User: The target is a CPXCG motif-containing cysteine-rich protein from the Alteromonas/Salinimonas group.

Target sequence: MNANEQHEYMCPHCNHINEIEHDCIRNMYKEQYTKCSECGANLEIVPADGIGDQINLVVSVAAPDNAIS

Starting nanobody, numbered sequentially: QVQLVESGGGSVQAGGSLRLSCAASGQTLSNYVAGWFRQAPGKEREGVAALHPFLGKTYYADSVKGRFTVSLDNAKNTVYLQMNSLKPEDTALYYCAATDIRTGSDLHEALIDYWGQGTQVTVSA

The predicted pose of the binder on its target:
């Protein structure tokens, strides 16, 4: 049985479609970080409520490691 | 900037149909998750339908599944909501909404980049 618990999102840098497993989504409305599997960009993902009780993955390019400087 | 202008609202008896249109200007809707929210008097605004044109996914509230269809006409830069089998509880002010396709996979009210001004739909028993 292959129950699909993955959620898709688009990399805002290279437009590659990435996936995250449902079990890796920790907290609704709290940012978590990953890398685009194609271009390696650091991504911020915020899971939010979507229409029809779907998870809406809000995605942006994360600041570089030392963004303050 | 994107400007969204809704049309097609009106009054209809229960069981009837209406098609809402949301014409966009400024940028092409093929770069946006676009869809519809509605707010009935005394209720919170709720999501109705959305279409992500790049992922190829559509989303519907449970209360409208099978009755409403969201679609996009790229040539007219217009997103539609076809509403069939209308019920009095569908009475609401319907808003067009859009978010950049790279920002989110669906729509969330707090994250909408552009809102229309709303079009009234009234369904009488």
């Amino acid at each position: 049985m292959n129950a699909n618990e993955q959620h898709e999102y688009m990399c805002p840098h290279c437009n590659h479609i990435n996936e995250i497993e449902h079990d890796c989504i920790r907290n609704m409305y709290k940012e978590q970080y990953t890398k685009c599997s194609e271009c390696g960009a650091n991504l911020e993902i915020v899971p939010a409520d979507g229409i029809g009780d779907q998870i809406n993955l809000v995605v942006s390019v994360a600041a570089p490691d030392n963004a303050i400087s | 900037q994107v400007q969204l202008v809704e049309s097609g609202g009106g009054s209809v008896q229960a069981g009837g149909s209406l098609r809402l249109s949301c014409a966009a200007s400024g940028q092409t809707l093929s770069n946006y998750v676009a869809g519809w929210f509605r707010q009935a008097p005394g209720k919170e605004r709720e999501g109705v339908a959305a279409l992500h044109p790049f992922l190829g996914k559509t989303y519907y509230a449970d209360s409208v599944k099978g009755r409403f269809t969201v679609s996009l006409d790229n040539a007219k830069n217009t997103v539609y909501l076809q509403m069939n089998s209308l019920k009095p509880e569908d009475t609401a002010l319907y808003y067009c909404a859009a978010t950049d396709i790279r920002t989110g996979s669906d729509l969330h009210e707090a994250l909408i980049d552009y809102w229309g001004q709303g079009t009234q739909v009234t369904v009488s028993a």

Reply: Every structure and effect discussed here is computed, with no laboratory measurement behind it.

User: What happens with Ala50Leu and Phe54Tyr in the nanobody's CDR2, plus Ser105Gly in CDR3?

Reply: This variant is expected to reduce affinity. Neither it nor the starting nanobody has a reliably predicted binding position, so contacts cannot explain the difference. The starting design stays.

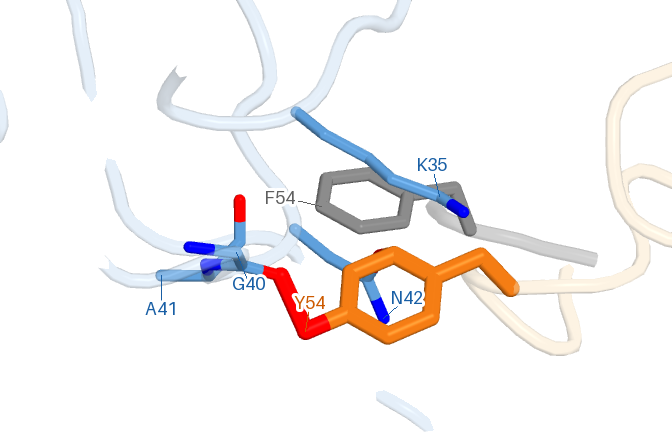
Phe54Tyr near target Lys35, Ala41 and Asn42, with the old binder overlaid on the new pose; old side chains are gray, new ones orange and target residues blue. Dashes in these pictures mark polar contacts in a single prediction; some don't hold up in repeat predictions, and the text doesn't count them.

User: And Phe54Leu with Arg102Met, Gly104Phe and His108Asn in CDR3?

Reply: Affinity is again expected to fall. The substitutions make CDR3 more hydrophobic, but the nanobody's placement remains uncertain, and none is kept.

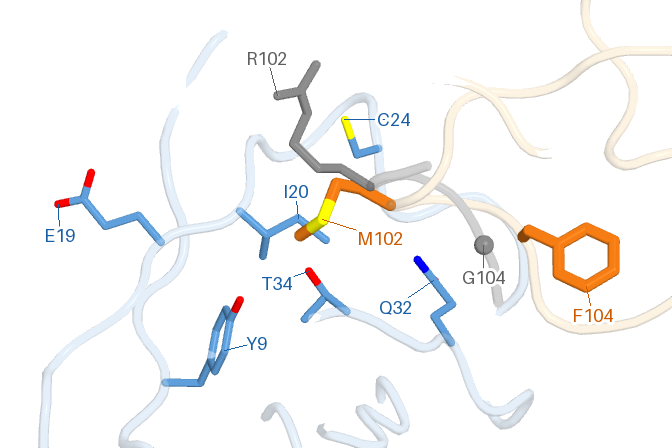
Arg102Met and Gly104Phe near target Tyr9, Glu19 and Ile20, with the old binder overlaid.

User: What about Asp106Asn and Leu111Tyr, both in CDR3?

Reply: The pair is expected to enhance affinity greatly, giving a new best design so far with a well-defined interface. Asn106 nestles against target Gly50, Ile51 and Asn56, hydrogen-bonds to the backbone of target Ile51 and Gln54, and uses its own backbone to bond to target Asn56. Tyr111 covers target Ala48 and Val58.

Unlike aspartate, asparagine can donate hydrogen bonds and carries no negative charge, which plausibly suits a target loop containing Asp49 and Asp53. Still, the credit cannot be divided between the two substitutions.

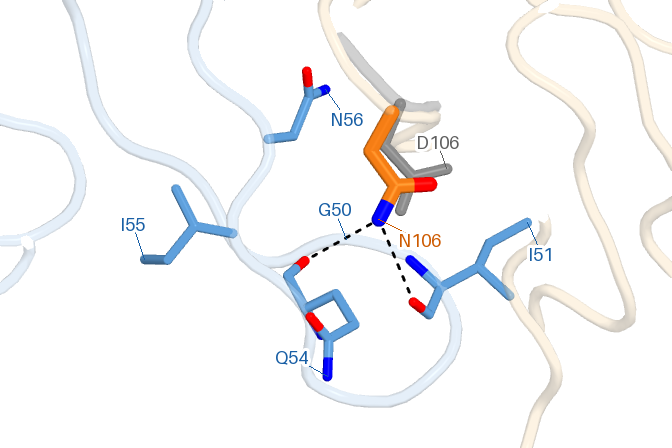
Asp106Asn with target Gly50, Ile51, Gln54 and Asn56.

User: On that design, how do Leu55Tyr, Ile101Tyr, Thr103Asn and Gly104Met fare?

Reply: They are expected to reduce affinity and are dropped. In CDR2, Tyr55 keeps leucine's contact with target Ile17 but trades target Glu8 for Met10. In CDR3, positions 101 and 103 keep their partners, while Met104 presses against target Asn56 and Val58.

Elsewhere, binder Phe37 and Phe54 lose target Ile51 and Ile17, respectively, and binder Ser105 loses a hydrogen bond to target Asn56. The added bulk may displace its neighbors.

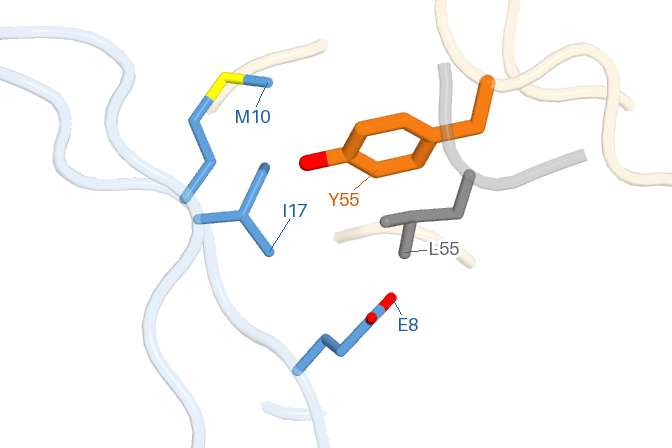
Leu55Tyr with target Glu8, Met10 and Ile17.

User: What do Ile101Ala, Arg102Leu and His108Asn do?

Reply: A large reduction in affinity is expected, and the prediction no longer settles on a binding position. Ile101 and Arg102 had rested on target Met10, with Arg102 also reaching Pro12, and His108 had hydrogen-bonded to target Tyr29. No single substitution can be blamed, and none is kept.

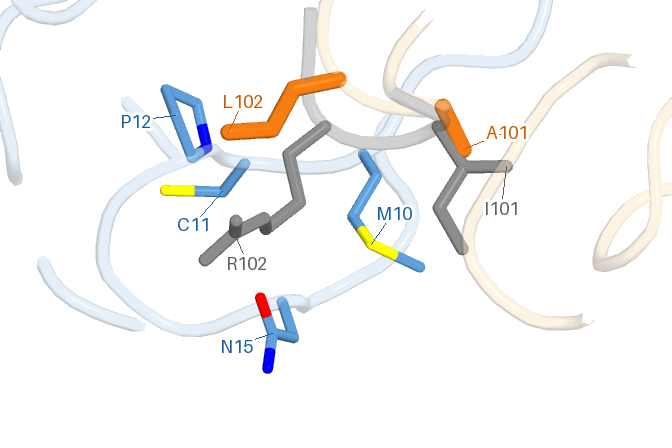
Arg102Leu and Ile101Ala overlaid on the earlier pose, near target Met10, Pro12 and Asn15.

User: How about Ser105Pro, Leu107Gly and Tyr111Ser?

Reply: These are expected to reduce affinity sharply and are discarded. The binding position becomes uncertain. Ser105 had hydrogen-bonded to target Asn56 and Leu57, and proline lacks both its hydroxyl and its backbone NH. Glycine and serine also remove the surfaces that covered target Ile51, Ala48 and Val58, so each change could contribute.

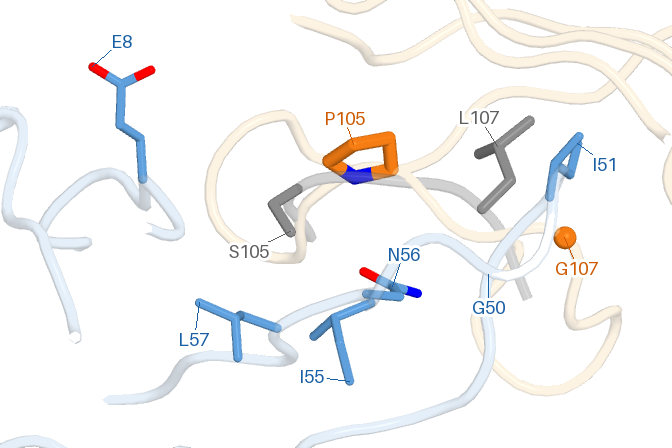
Ser105Pro and Leu107Gly overlaid on the earlier pose, near target Ile51, Asn56 and Leu57.

User: And Ile101Tyr with Thr103Pro?

Reply: Expected affinity drops steeply, with no dependable placement, so neither is kept. Thr103 had paired backbone to backbone with target Val59, in a strand. Proline could disrupt that pairing, though tyrosine beside target Met10 may also hurt.

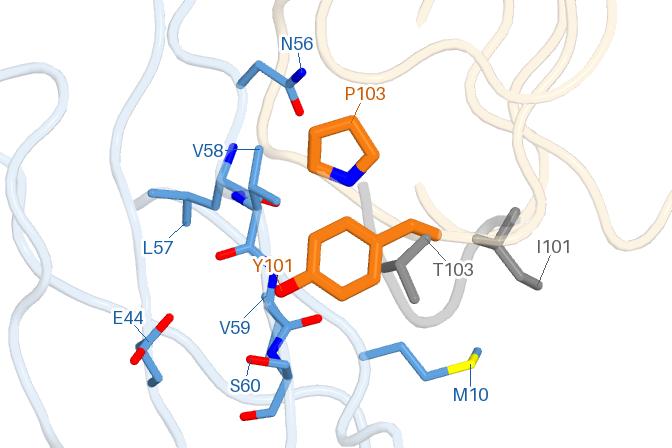
Ile101Tyr and Thr103Pro overlaid on the earlier pose, near target Met10, Val58 and Val59.

User: What comes of Gly104Ala, Ser105Thr and His108Asn?

Reply: Together they are expected to enhance affinity, and this becomes the best design so far. Thr105 retains serine's hydrogen bonds to target Asn56 and Leu57 and adds contact with target Tyr9. Ala104, like glycine, only grazes the target strand. Asn108 gives up histidine's packing against target Tyr29 but keeps the hydrogen bond and adds one to the backbone of target Asp49.

These modest changes seem to refine the fit, outweighing a lost salt bridge between binder Lys57 and target Glu8.

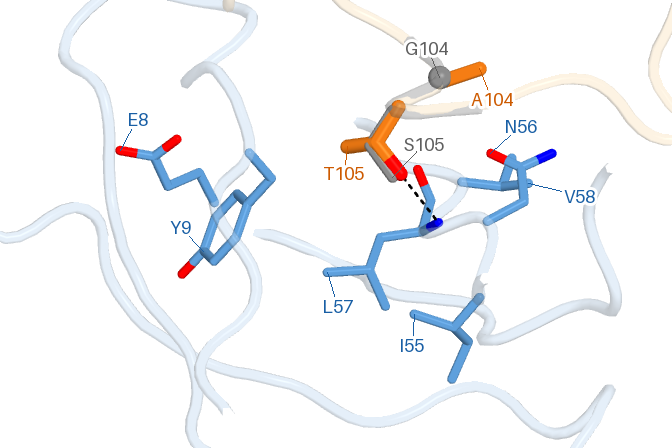
Ser105Thr and Gly104Ala with target Tyr9, Asn56, Leu57 and Val58.

User: What about Leu55Phe and Tyr59Arg in CDR2, with Asn106Glu and Leu107Gly?

Reply: The variant is expected to reduce affinity greatly and is set aside. It has no reliable binding position. Tyr59, Asn106 and Leu107 had all touched target Ile51, and Leu55 had met target Glu8 and Ile17. Glutamate also returns negative charge beside the acidic target loop, probably an added penalty.

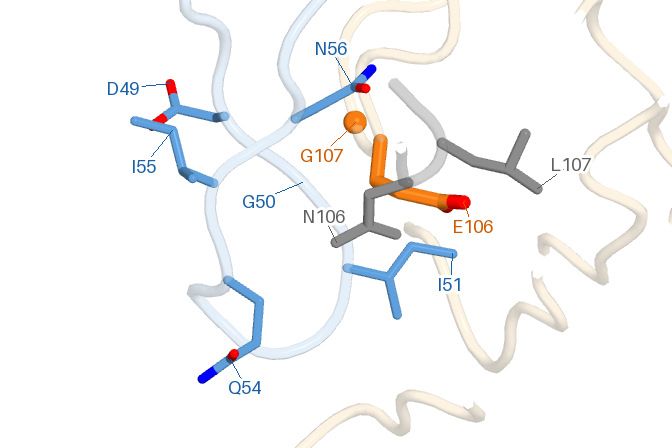
Asn106Glu and Leu107Gly overlaid on the earlier pose, near target Asp49, Ile51 and Asn56.

User: How do Phe54Val, Leu107Ala and Tyr111Leu compare?

Reply: Much weaker affinity is expected, so they are not adopted. Phe54 had covered target Met10 and Ile17, Leu107 had held target Ile51, and Tyr111 had spanned target Tyr29, Ala48 and Val58. None of the smaller replacements touches the target consistently, and binder Asn108 loses its contacts too. Shrinking all three may remove too much hydrophobic surface.

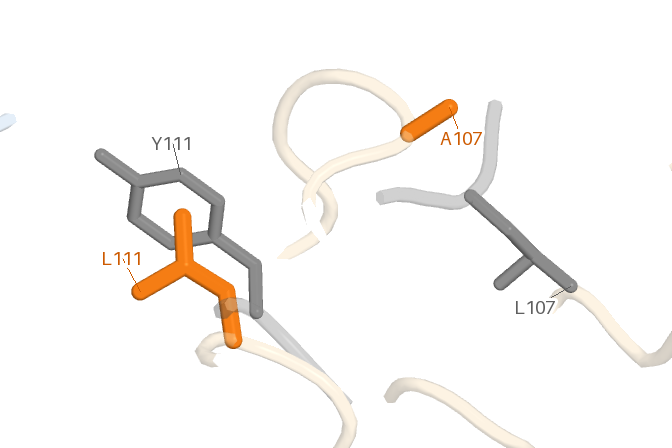
Leu107Ala and Tyr111Leu with the old binder overlaid and no target residue close enough to draw.

User: And Leu55Gln, Ala104Pro and Thr105Ile?

Reply: This set is expected to reduce affinity severely and is dropped. The nanobody can no longer be placed reliably. Isoleucine lacks the hydroxyl that bonded to the backbone of target Leu57, proline may distort the adjoining binder backbone, and glutamine puts a polar group where leucine met target Ile17.

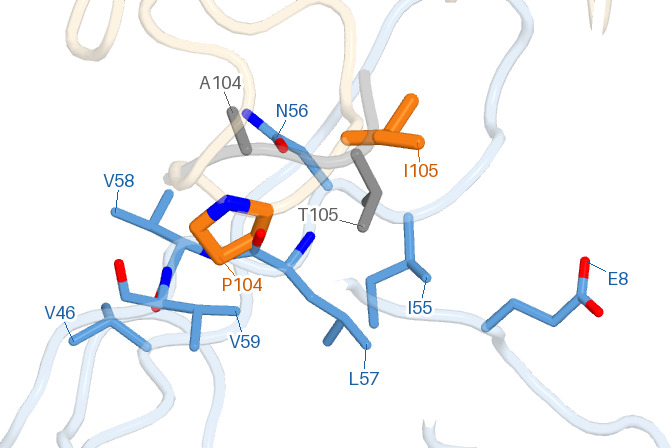
Thr105Ile and Ala104Pro overlaid on the earlier pose, near target Asn56, Leu57 and Val58.

User: What happens with Thr28Ser in CDR1, plus Thr99Val and Arg102Leu in CDR3?

Reply: Enhanced affinity is expected, making this the best design so far. Leu102 keeps arginine's contacts with target Met10 and Pro12 and adds target Asn15, although binder Phe37 and Asn108 lose packing against target Ile51 and Asp49, respectively. Leucine may suit that nonpolar patch. Positions 28 and 99 make no lasting target contact before or after, but could act indirectly.

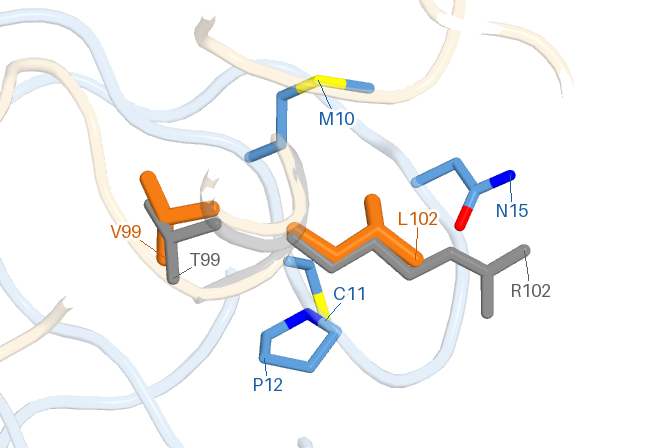
Arg102Leu and Thr99Val, with target Met10, Pro12 and Asn15.

User: What about Phe54Val, Ile101Val and Tyr111Leu?

Reply: Affinity is expected to stay about the same, so the best design so far stands. Both valines touch target Met10, though position 54 loses target Ile17. Leu111 gives up tyrosine's broad contact and merely brushes target Asn56 and Val58.

The earlier variant sharing Phe54Val and Tyr111Leu fared far worse, which points to its Leu107Ala, although the two differ elsewhere too.

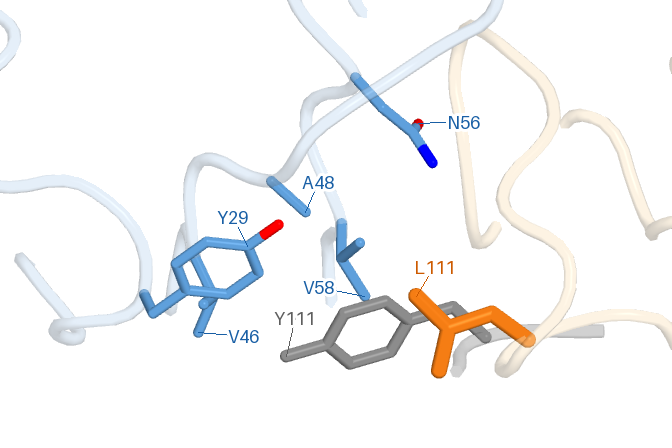
Tyr111Leu with target Tyr29, Ala48, Asn56 and Val58.

User: And His52Trp in CDR2, with Ile101Val and Asn108Ala?

Reply: They are expected to reduce affinity substantially and are left behind. No clear binding position remains. Alanine cannot replace Asn108's hydrogen bonds to target Tyr29 and Asp49, and tryptophan may crowd target Met10, which His52 only skimmed. Val101, just tolerated, is a less likely cause.

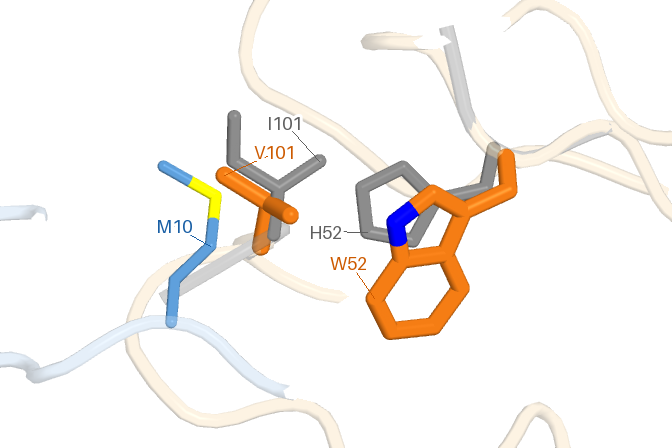
His52Trp and Ile101Val overlaid on the earlier pose, near target Met10.

User: How does Ile101Tyr do with Tyr111Leu?

Reply: Expected affinity falls a long way, and the pair is not kept. Tyr101 still touches target Met10, while Leu111 again loses packing against target Tyr29, Ala48 and Val58. Since Leu111 also appeared in the neutral variant, Tyr101 is the likelier problem, though its contacts do not show why.

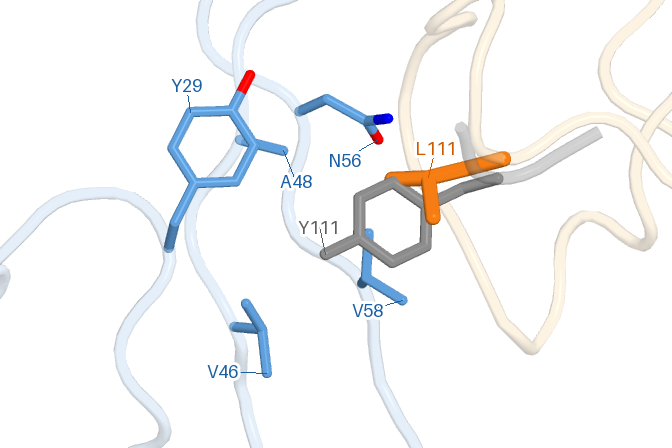
Tyr111Leu with target Tyr29, Val46, Ala48 and Val58.

User: What about Lys57Arg in CDR2, with Ile101Pro and Leu102Arg?

Reply: The combination is expected to reduce affinity and is not carried forward. Position 57 swaps a faint contact with target Glu8 for one with target Gln54. Pro101 hardly reaches target Met10, Arg102 loses target Asn15, and binder Phe54 loses target Ile17. Binder Thr105 gains packing against target Leu57, apparently too little to compensate.

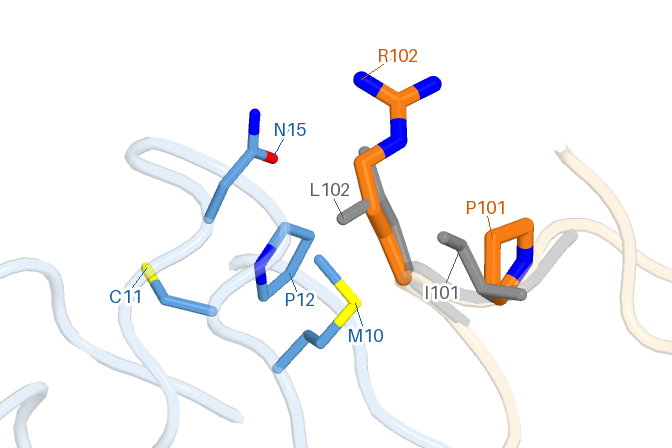
Leu102Arg and Ile101Pro with target Met10, Pro12 and Asn15.

User: And Ile101Gly, Ala104Leu and Thr105Ser?

Reply: A steep loss of affinity is expected, with the placement uncertain, so all are dropped. Ser105 previously supported the hydrogen bonds to target Leu57, which casts more suspicion on the others. Gly101 has no side chain to meet target Met10 and may loosen CDR3, while Leu104 may crowd the target strand.

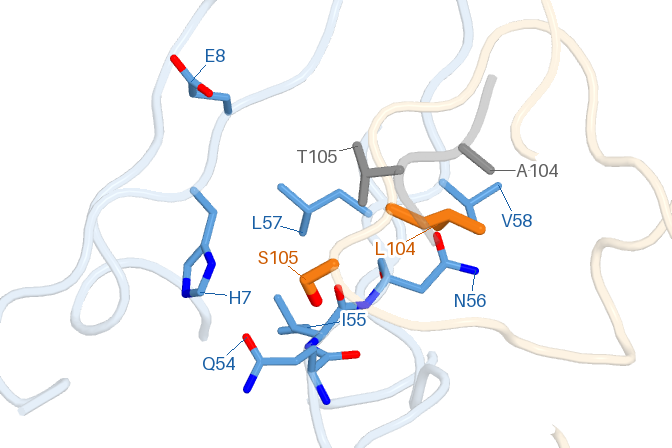
Thr105Ser and Ala104Leu overlaid on the earlier pose, near target Asn56, Leu57 and Val58.

User: What do Tyr32Phe in CDR1, Phe54Ile, Ile101Ala and Leu102Ser do?

Reply: They are expected to enhance affinity and are all kept. Ile54 and Ser102 still touch target Met10 but give up their predecessors' other contacts, Ala101 only grazes it, and position 32 stays clear of the target. Binder Thr105 gains packing against target Leu57.

The contacts do not readily explain the gain, though smaller side chains may let CDR3 settle against the strand. Ala101, Leu102 and Asn108 have now each appeared in an improved design despite faring badly together, so context seems to matter.

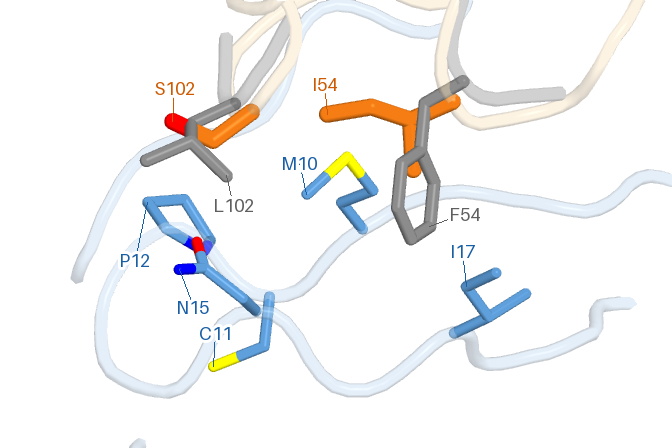
Leu102Ser and Phe54Ile with target Met10, Pro12, Asn15 and Ile17.

User: Which design is best overall?

Reply: That last variant, whose expected affinity is far above the starting nanobody's: QVQLVESGGGSVQAGGSLRLSCAASGQSLSNFVAGWFRQAPGKEREGVAALHPILGKTYYADSVKGRFTVSLDNAKNTVYLQMNSLKPEDTALYYCAAVDASTATNLNEAYIDYWGQGTQVTVSA

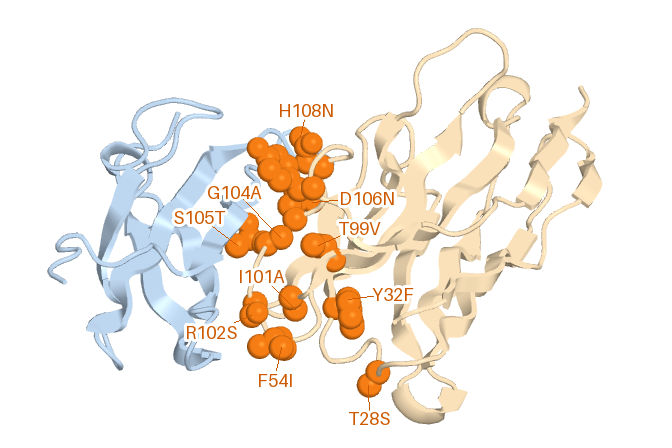
The final complex, with the target pale blue, the binder pale orange and side chains that differ from the start as orange spheres.

User: What does this target want from a binder?

Reply: The predictions favor a CDR3 that pairs with the target's Asn56 to Val59 strand and grips the preceding loop. That means an available backbone at binder position 103, a small residue at 104 and a hydroxyl at 105, as in threonine. Asparagines at 106 and 108 supply hydrogen bonds to the loop and target Tyr29, while binder Leu107 and Tyr59 cover target Ile51.

Binder Tyr111 suits target Ala48 and Val58, though leucine is sometimes tolerated. Binder Leu55 meets target Glu8 and Ile17, and modest side chains at 54, 101 and 102 suffice around target Met10.

With the caution that substitutions always came in groups, the predictions disfavor proline at 103 to 105, bulk at 101 or 104, negative charge at 106, and trimming 107 or 108. Binder Asp62 remains near target Asp53, a possible repulsion left untested.